Fitting a Minibinder to a Durum Wheat OTU Domain

The surface this minibinder covers, on an OTU domain-containing protein from durum wheat, runs from a helical patch of acidic and hydrophobic side chains across strands bearing aromatic residues to the neighboring loops. All structures and binding effects described here are computed estimates that only experiments could confirm.

Target sequence: MSEFRAQLGSFGLKIVEVTADGNCFFRAMGDQLEGDEGQHIKYREMVVHYILEHREEFEPFIEDEVPFDDYCDSMMKDGTWAGNMELQAGSLVTGRNICIHMLNSPRWYINNFSGREASNMVHLSYHHGEHYNSVRLTEDPCQDRFQCSQHQQQCSNESERLKEIFKQISL

Starting binder, 64 residues: QMRKLTEKEKRRLQNAMAYLNEVIQKFFQAIRSGKLSDEEKEEVKRLANKITRAIDFIPKLLNQ

This is the structural model for those sequences.
Amino acid sequence: MSEFRAQLGSFGLKIVEVTADGNCFFRAMGDQLEGDEGQHIKYREMVVHYILEHREEFEPFIEDEVPFDDYCDSMMKDGTWAGNMELQAGSLVTGRNICIHMLNSPRWYINNFSGREASNMVHLSYHHGEHYNSVRLTEDPCQDRFQCSQHQQQCSNESERLKEIFKQISL
Amino acid sequence: QMRKLTEKEKRRLQNAMAYLNEVIQKFFQAIRSGKLSDEEKEEVKRLANKITRAIDFIPKLLNQ
Repeated sequence: MSEFRAQLGSFGLKIVEVTADGNCFFRAMGDQLEGDEGQHIKYREMVVHYILEHREEFEPFIEDEVPFDDYCDSMMKDGTWAGNMELQAGSLVTGRNICIHMLNSPRWYINNFSGREASNMVHLSYHHGEHYNSVRLTEDPCQDRFQCSQHQQQCSNESERLKEIFKQISL
Repeated sequence: QMRKLTEKEKRRLQNAMAYLNEVIQKFFQAIRSGKLSDEEKEEVKRLANKITRAIDFIPKLLNQ
């Protein structure tokens, strides 16, 4: 953990840890989009409903022995680990590209949106192949509701600063 | 009796996982394009299943 924090810290980024309970992708999305990992139930439901509504796009990625509806029922349950389908659906349903940071490794991306609309990228860290956390700017104070108006101004500035940081660490 | 991975080997596996995840994303894009035949979709499914199994196995090696 300390080496990973140092890697991100050198770019002005920090890890915001979320609860490690099988909901971590959805908790990290909640932290990224609303500053609240407690919103994981909402994001799980949004993601699974998106998959249900787009069966033809997702069913090819499900194992042969698992019926589509059974997969979706299982993914709706608390604590079910998100996989690539849920990351893809999470990007699509939220309108955000996703960047996955890994220790001593190239970042990888879910890039569903292009051009100027791609500027509001979600940043997650992936740990030991089993856990997601949220990645924020080191100075980001967004951990409580009273900063909602400051958050809107700061999100605009943070988007530009994230673009600058991303440009400096480009692959 | 599996040996522990060196730090260099761990980095290579992490890089491979990132690459395989990018391939899966290209498969999603191909399916979403609406341009694949039913045969091509079945081929993508078969390849995606193999790649997903590899992605799921790599963390087990990294965490030993």

The binder's first helix supplies most contacts, passing target Tyr126 and Trp108 on its way to Phe61. Its second helix touches target Pro60, Phe61 and Asp64, then the loop at His128. Each mutant is made from, and compared with, the working design, meaning the best so far.

The first mutant, Ala18His with Phe27Met, is predicted to impair binding. Histidine keeps alanine's contact with target Trp108 and adds Pro106, while methionine, like phenylalanine, lies against target Phe61. Binder Asn15 and Gln29 lose contacts, but the cause is unclear, and the starting design stays.

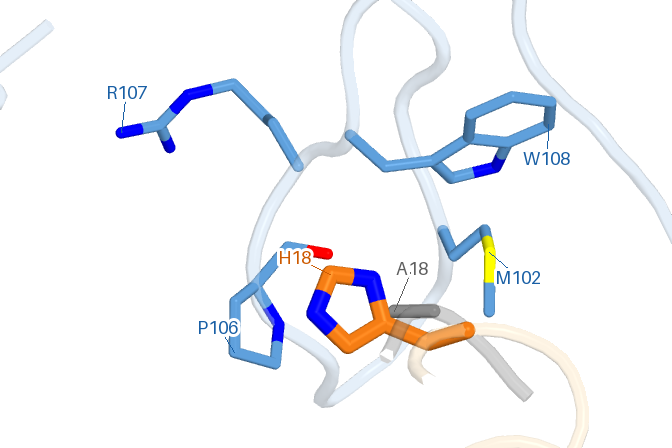
Ala18His beside target Pro106 and Trp108, with the old side chain gray, the new one orange and target residues blue. These views use one predicted model apiece and draw its polar contacts as dashes; only those that persist from model to model count as bonds in the text.

Gln14Tyr with Pro59Ala is predicted to improve binding, and both are kept. Where glutamine only grazed the target, tyrosine rests on its Met102 and hydrogen-bonds to its His128 backbone. Alanine preserves proline's contact with target Gly129. A ring with a polar tip plausibly suits this mixed surface, although either substitution could contribute.

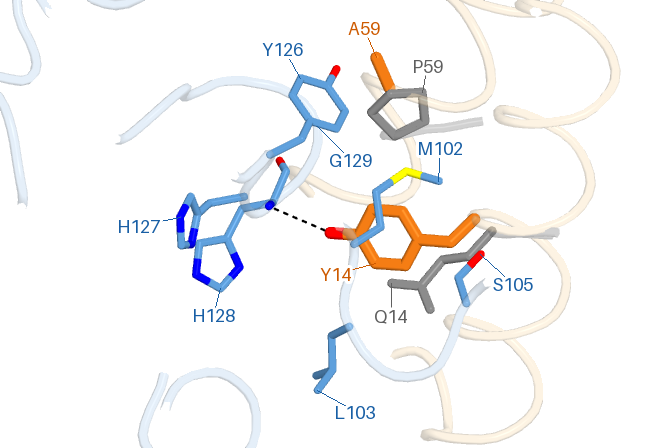
Gln14Tyr and Pro59Ala with target Met102, His128 and Gly129.

Phe28Tyr and Ile31Ala together are predicted to impair binding greatly. Phe28 nestles among target Phe58, Phe61, Asn84, Met85 and Gln88, while Ile31 covers target Glu57 and Phe61. The mutant cannot be placed reliably, so a poorly accommodated hydroxyl and lost hydrophobic cover remain conjectures.

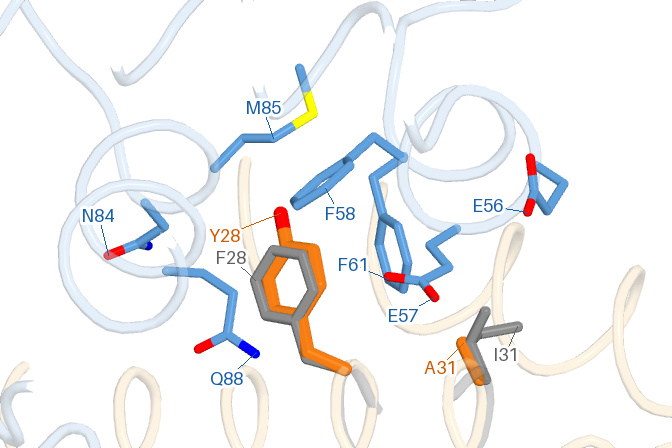
Phe28Tyr and Ile31Ala with target Glu57, Phe58, Phe61 and Met85.

A large predicted impairment follows from Tyr14Glu with Leu62Ile. Glutamate gives up tyrosine's packing on target Met102 and its bond to the His128 backbone, whereas binder position 62 hardly meets the target either way. Losing the ring is the likelier cause.

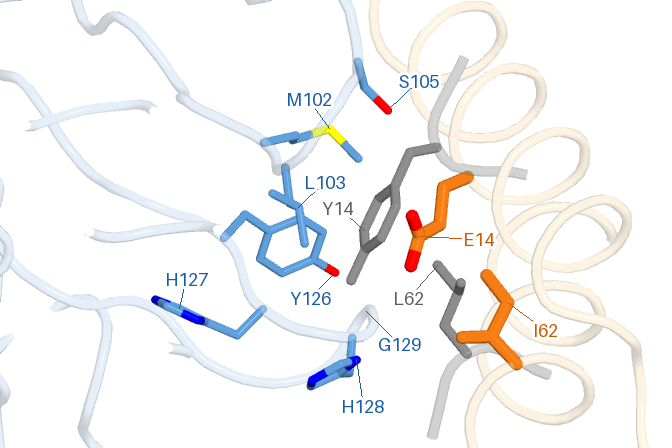
Tyr14Glu and Leu62Ile near target Met102 and His128.

Met17Phe with Ala18Gly is predicted to improve binding and becomes the working design. Methionine lay against target Tyr126; phenylalanine also reaches Met102 and Trp108, while glycine largely withdraws from that tryptophan. The broad ring seems to suit this hydrophobic patch, perhaps with glycine making room.

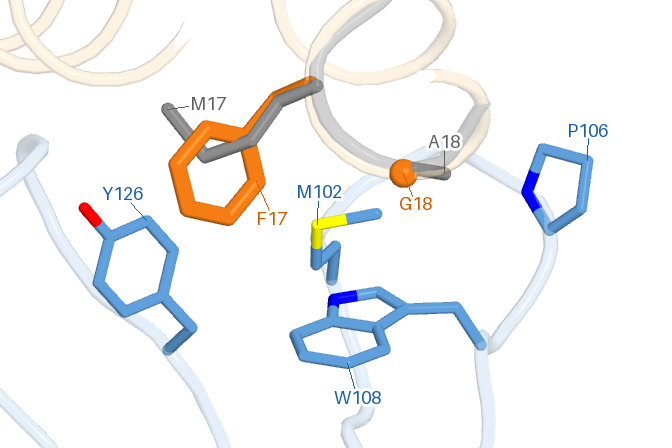
Met17Phe and Ala18Gly among target Met102, Trp108 and Tyr126.

Combining Gln29Gly with Asn63Phe is predicted to impair binding severely. Phenylalanine lies on target His128 and Gly129, but asparagine's backbone hydrogen bond to His128 and its contact with Glu130 disappear. Binder Tyr14 and Phe17 also lose contacts. Gln29 contributed little directly, though glycine there may destabilize the first helix.

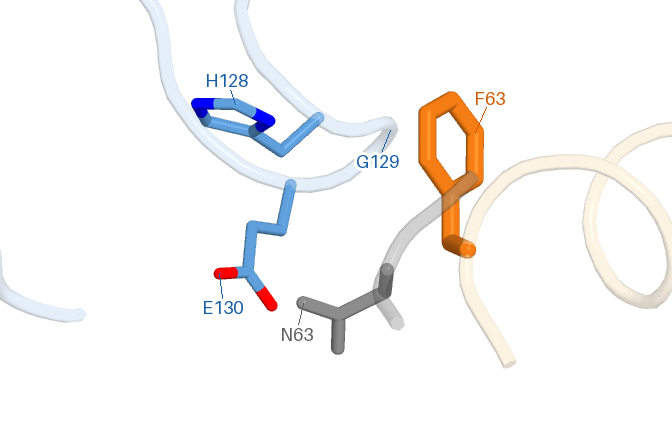
Asn63Phe beside target His128, Gly129 and Glu130.

Phe28Ala with Asn63His is predicted to impair binding sharply. Histidine retains the backbone bond to target His128 and hydrogen-bonds to Glu130. Alanine, however, no longer reaches target Phe58, Asn84 or Met85, suggesting that an underfilled pocket is the main cost.

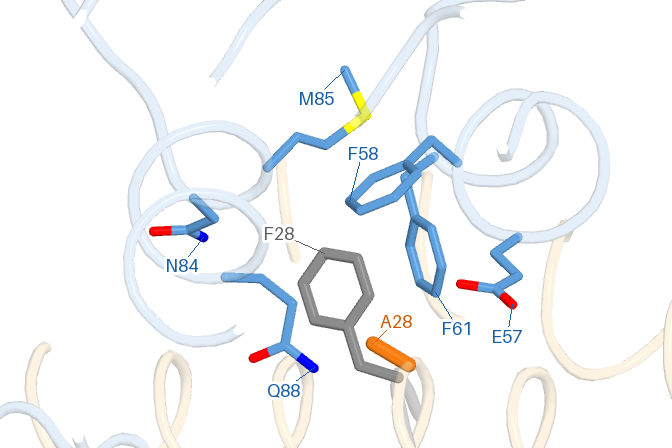
Phe28Ala among target Phe58, Phe61, Met85 and Gln88.

For Phe28Gln with Lys45His, the prediction is much weaker binding. Glutamine loses target Phe58 and Asn84 and brings a polar amide into largely hydrophobic surroundings. Histidine trades lysine's salt bridge with target Asp64 for hydrogen bonds to that residue and the Pro60 backbone. Both exchanges may be unfavorable.

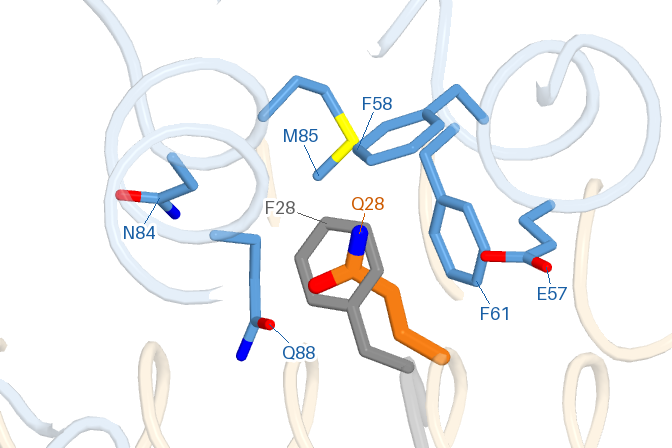
Phe28Gln with target Phe58, Phe61, Asn84 and Met85.

The mutant carrying Glu22Tyr and Ile31Met is predicted to bind far less well. Tyrosine mostly loses glutamate's contact with target Trp108, and methionine meets target Pro60 where isoleucine covered Glu57 and Phe61. Both substitutions thus loosen contact with an aromatic residue, which may explain the result.

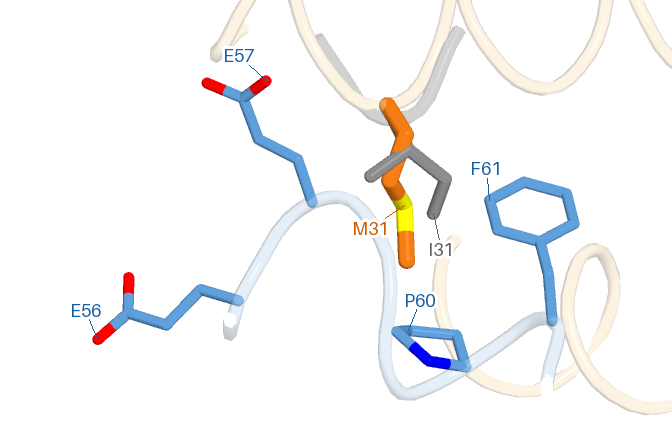
Ile31Met near target Glu57, Pro60 and Phe61.

On the second helix, Asn49His and Thr52Leu are predicted to improve binding, and both are carried forward. Neither original residue engaged the target firmly. Histidine now hydrogen-bonds to the backbone of target Pro60 and Ile62 and leans on Phe61 and Ile62, while leucine meets target Phe61 and Asn84. Together they appear to enclose the phenylalanine more fully.

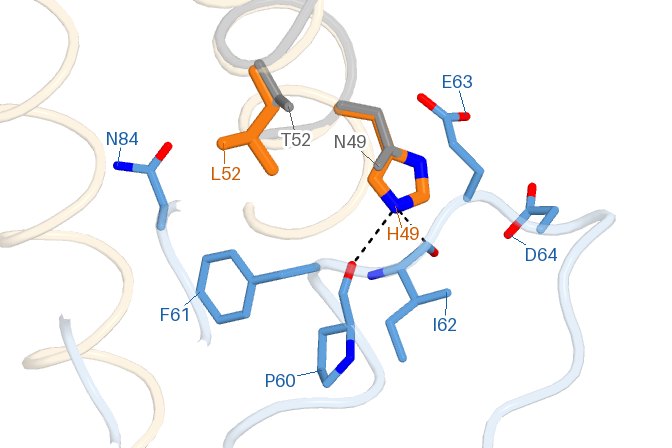
Asn49His and Thr52Leu with target Pro60, Phe61, Ile62 and Asn84.

Tyr14Met with Leu62Phe is predicted to impair binding greatly. No dependable arrangement of the complex emerges, so the new contacts are unknown. In the working design, Leu62 is peripheral, while Tyr14 touches target Met102 and Tyr126 and bonds to the His128 backbone, a combination methionine probably cannot reproduce.

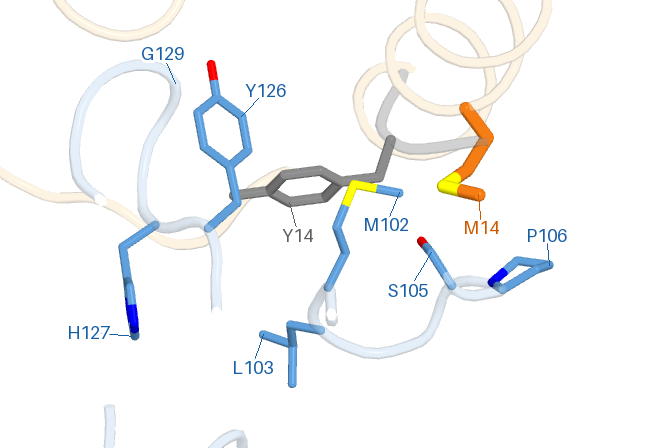
Tyr14Met, laid onto the working design's pose, near target Met102 and Tyr126.

Glu7Lys with Ile31Trp leaves predicted binding about the same and is not adopted. Lysine turns a like-charge approach to target Glu3 into a salt bridge. Tryptophan keeps target Phe61, exchanging Glu57 for Pro60 and a bond to the Glu56 backbone. Contacts lost by binder Phe28 and Lys45 may offset these gains.

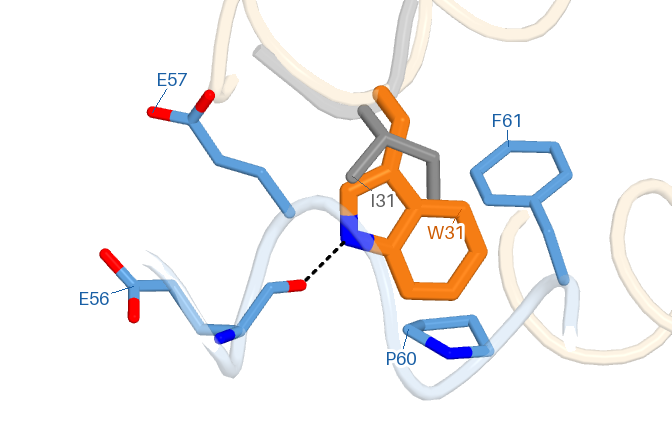
Ile31Trp beside target Glu56, Glu57, Pro60 and Phe61.

Pairing Arg32Val with Ala48Trp is predicted to impair binding severely, and the complex is too uncertain for contacts to be read. Valine cannot replace arginine's salt bridge to target Glu57, and tryptophan may be too large where alanine sat against target Phe61.

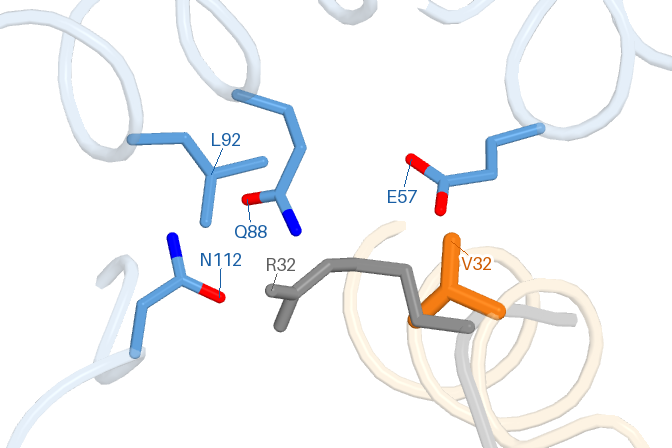
Arg32Val near target Glu57 and Leu92.

Arg32Thr with Lys45His is predicted to impair binding. Threonine still touches target Glu57 but loses the salt bridge and the contact with Leu92. Histidine again replaces the ion pair at target Asp64 with hydrogen bonding. This acidic region seems to prefer long, positively charged partners.

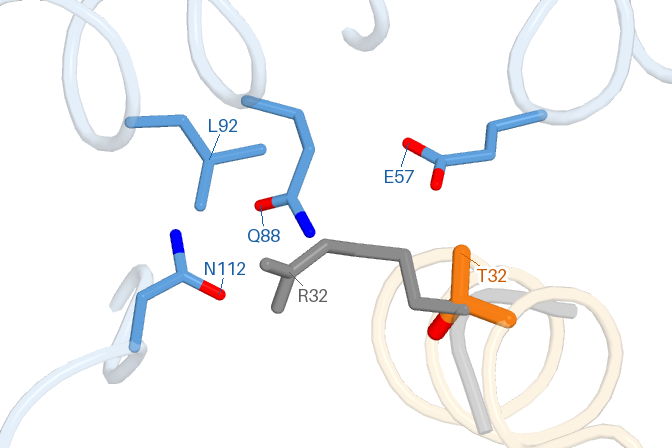
Arg32Thr with target Glu57, Gln88 and Leu92.

With Arg32Leu and His49Gln, binding is predicted to weaken. Leucine touches target Glu57 without pairing with its charge. Glutamine preserves histidine's backbone hydrogen bonds but not its packing on target Phe61 and Ile62, so the missing charge, the missing ring or both may matter.

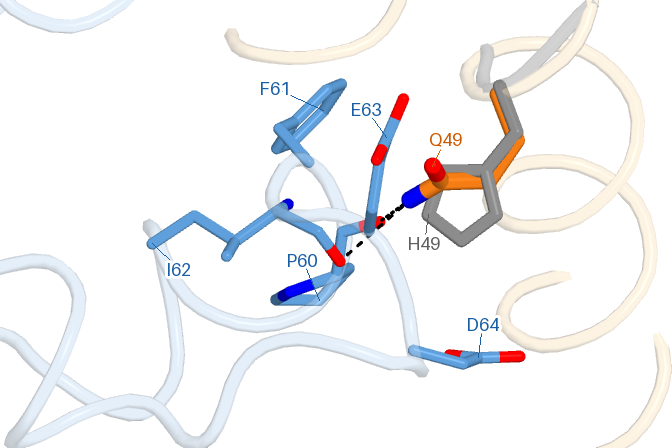
His49Gln beside target Pro60, Phe61 and Ile62.

Asn15Ser with Arg53Glu makes little difference to predicted binding, and the working design stands. Asparagine's hydrogen bond to target Ser105 and arginine's salt bridge to target Glu63 both vanish. Such polar contacts may contribute little where water can replace them.

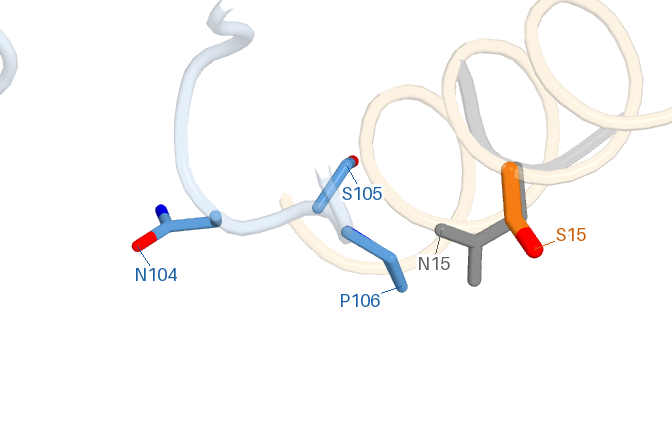
Asn15Ser near target Asn104, Ser105 and Pro106.

Asn21Asp with Ala59Met is predicted to impair binding strongly. Aspartate hydrogen-bonds to target Trp108 instead of Asn84, and methionine loses alanine's contact with target Gly129. Binder Tyr14 and Phe17 each lose some packing. A charge within the interface or extra bulk beside the loop could be responsible.

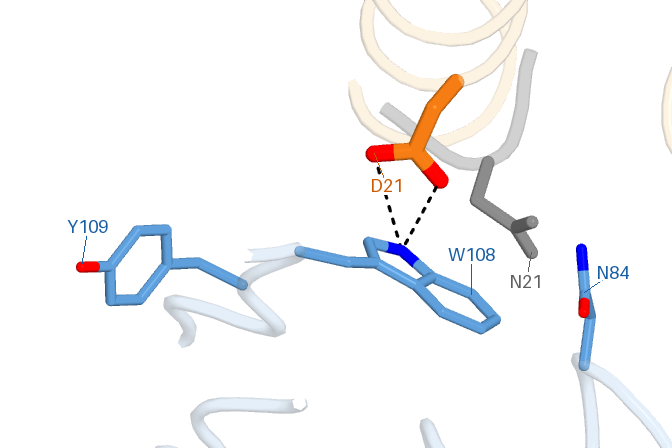
Asn21Asp with target Asn84, Trp108 and Tyr109.

Lys45Arg and Arg53Met leave predicted binding essentially unchanged, and neither is retained. Arginine reproduces lysine's contact with target Pro60 and its salt bridge to Asp64. Methionine gives up the bridge to target Glu63, which again looks dispensable.

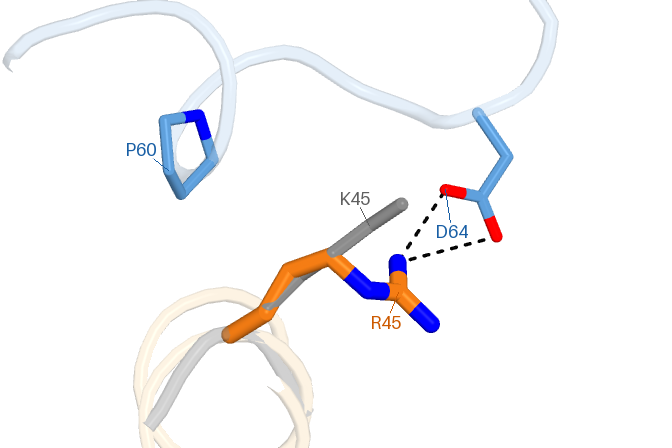
Lys45Arg beside target Pro60 and Asp64.

Phe28Leu with Arg53Phe is predicted to impair binding. Leucine holds target Phe58, Phe61 and Gln88 but loses Asn84 and Met85, while the new phenylalanine finds no lasting contact. Since other mutants tolerate losing Arg53, incomplete filling at position 28 is the more plausible explanation.

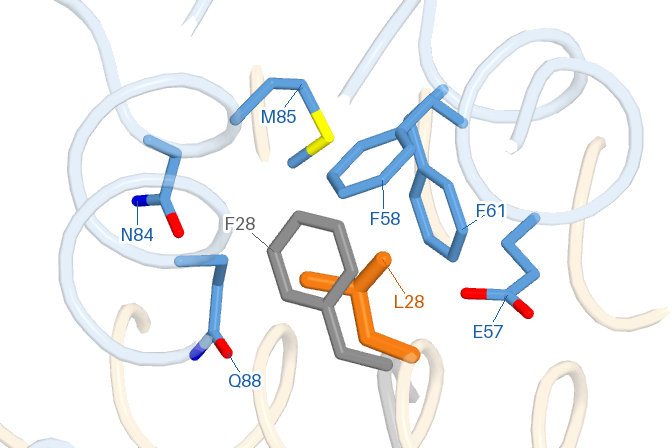
Phe28Leu among target Phe58, Phe61, Asn84 and Met85.

The best design overall carries Gln14Tyr, Met17Phe, Ala18Gly, Asn49His, Thr52Leu and Pro59Ala. It is predicted to bind far better than the start, with a confidently modelled interface.

Final sequence: QMRKLTEKEKRRLYNAFGYLNEVIQKFFQAIRSGKLSDEEKEEVKRLAHKILRAIDFIAKLLNQ

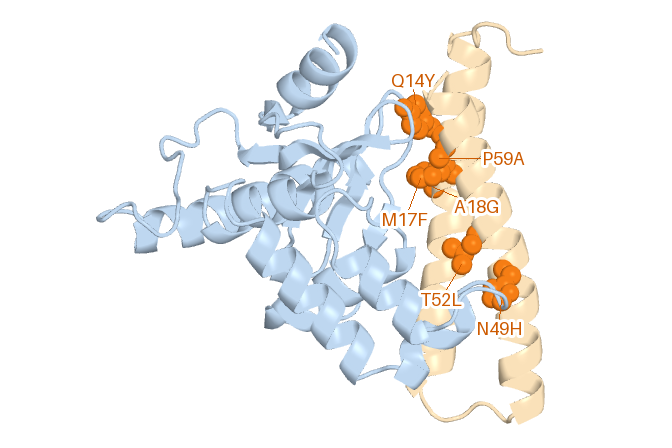
The final complex, with the target pale blue, the binder pale orange and side chains that differ from the start as orange spheres.

The predictions favor a binder that covers both hydrophobic patches of this target, although paired substitutions leave individual preferences inferred. Around target Phe61, they favor phenylalanine at binder position 28, supported by isoleucine at 31, a small residue at 48, histidine at 49 and leucine at 52. Around target Met102, Trp108 and Tyr126, they favor aromatic rings at binder positions 14 and 17, with Tyr14 also bonding to the target backbone. Long positive side chains at binder positions 32 and 45 suit target Glu57 and Asp64, while a neutral amide at 21 and a small residue at 59 appear preferable.

Binder positions 15 and 53 seem tolerant, and an extra salt bridge need not improve predicted binding. The changes to avoid are shrinking Phe28 or making it polar, removing the ring at 14, removing the charge at 32, and adding bulk where alanine already meets the target.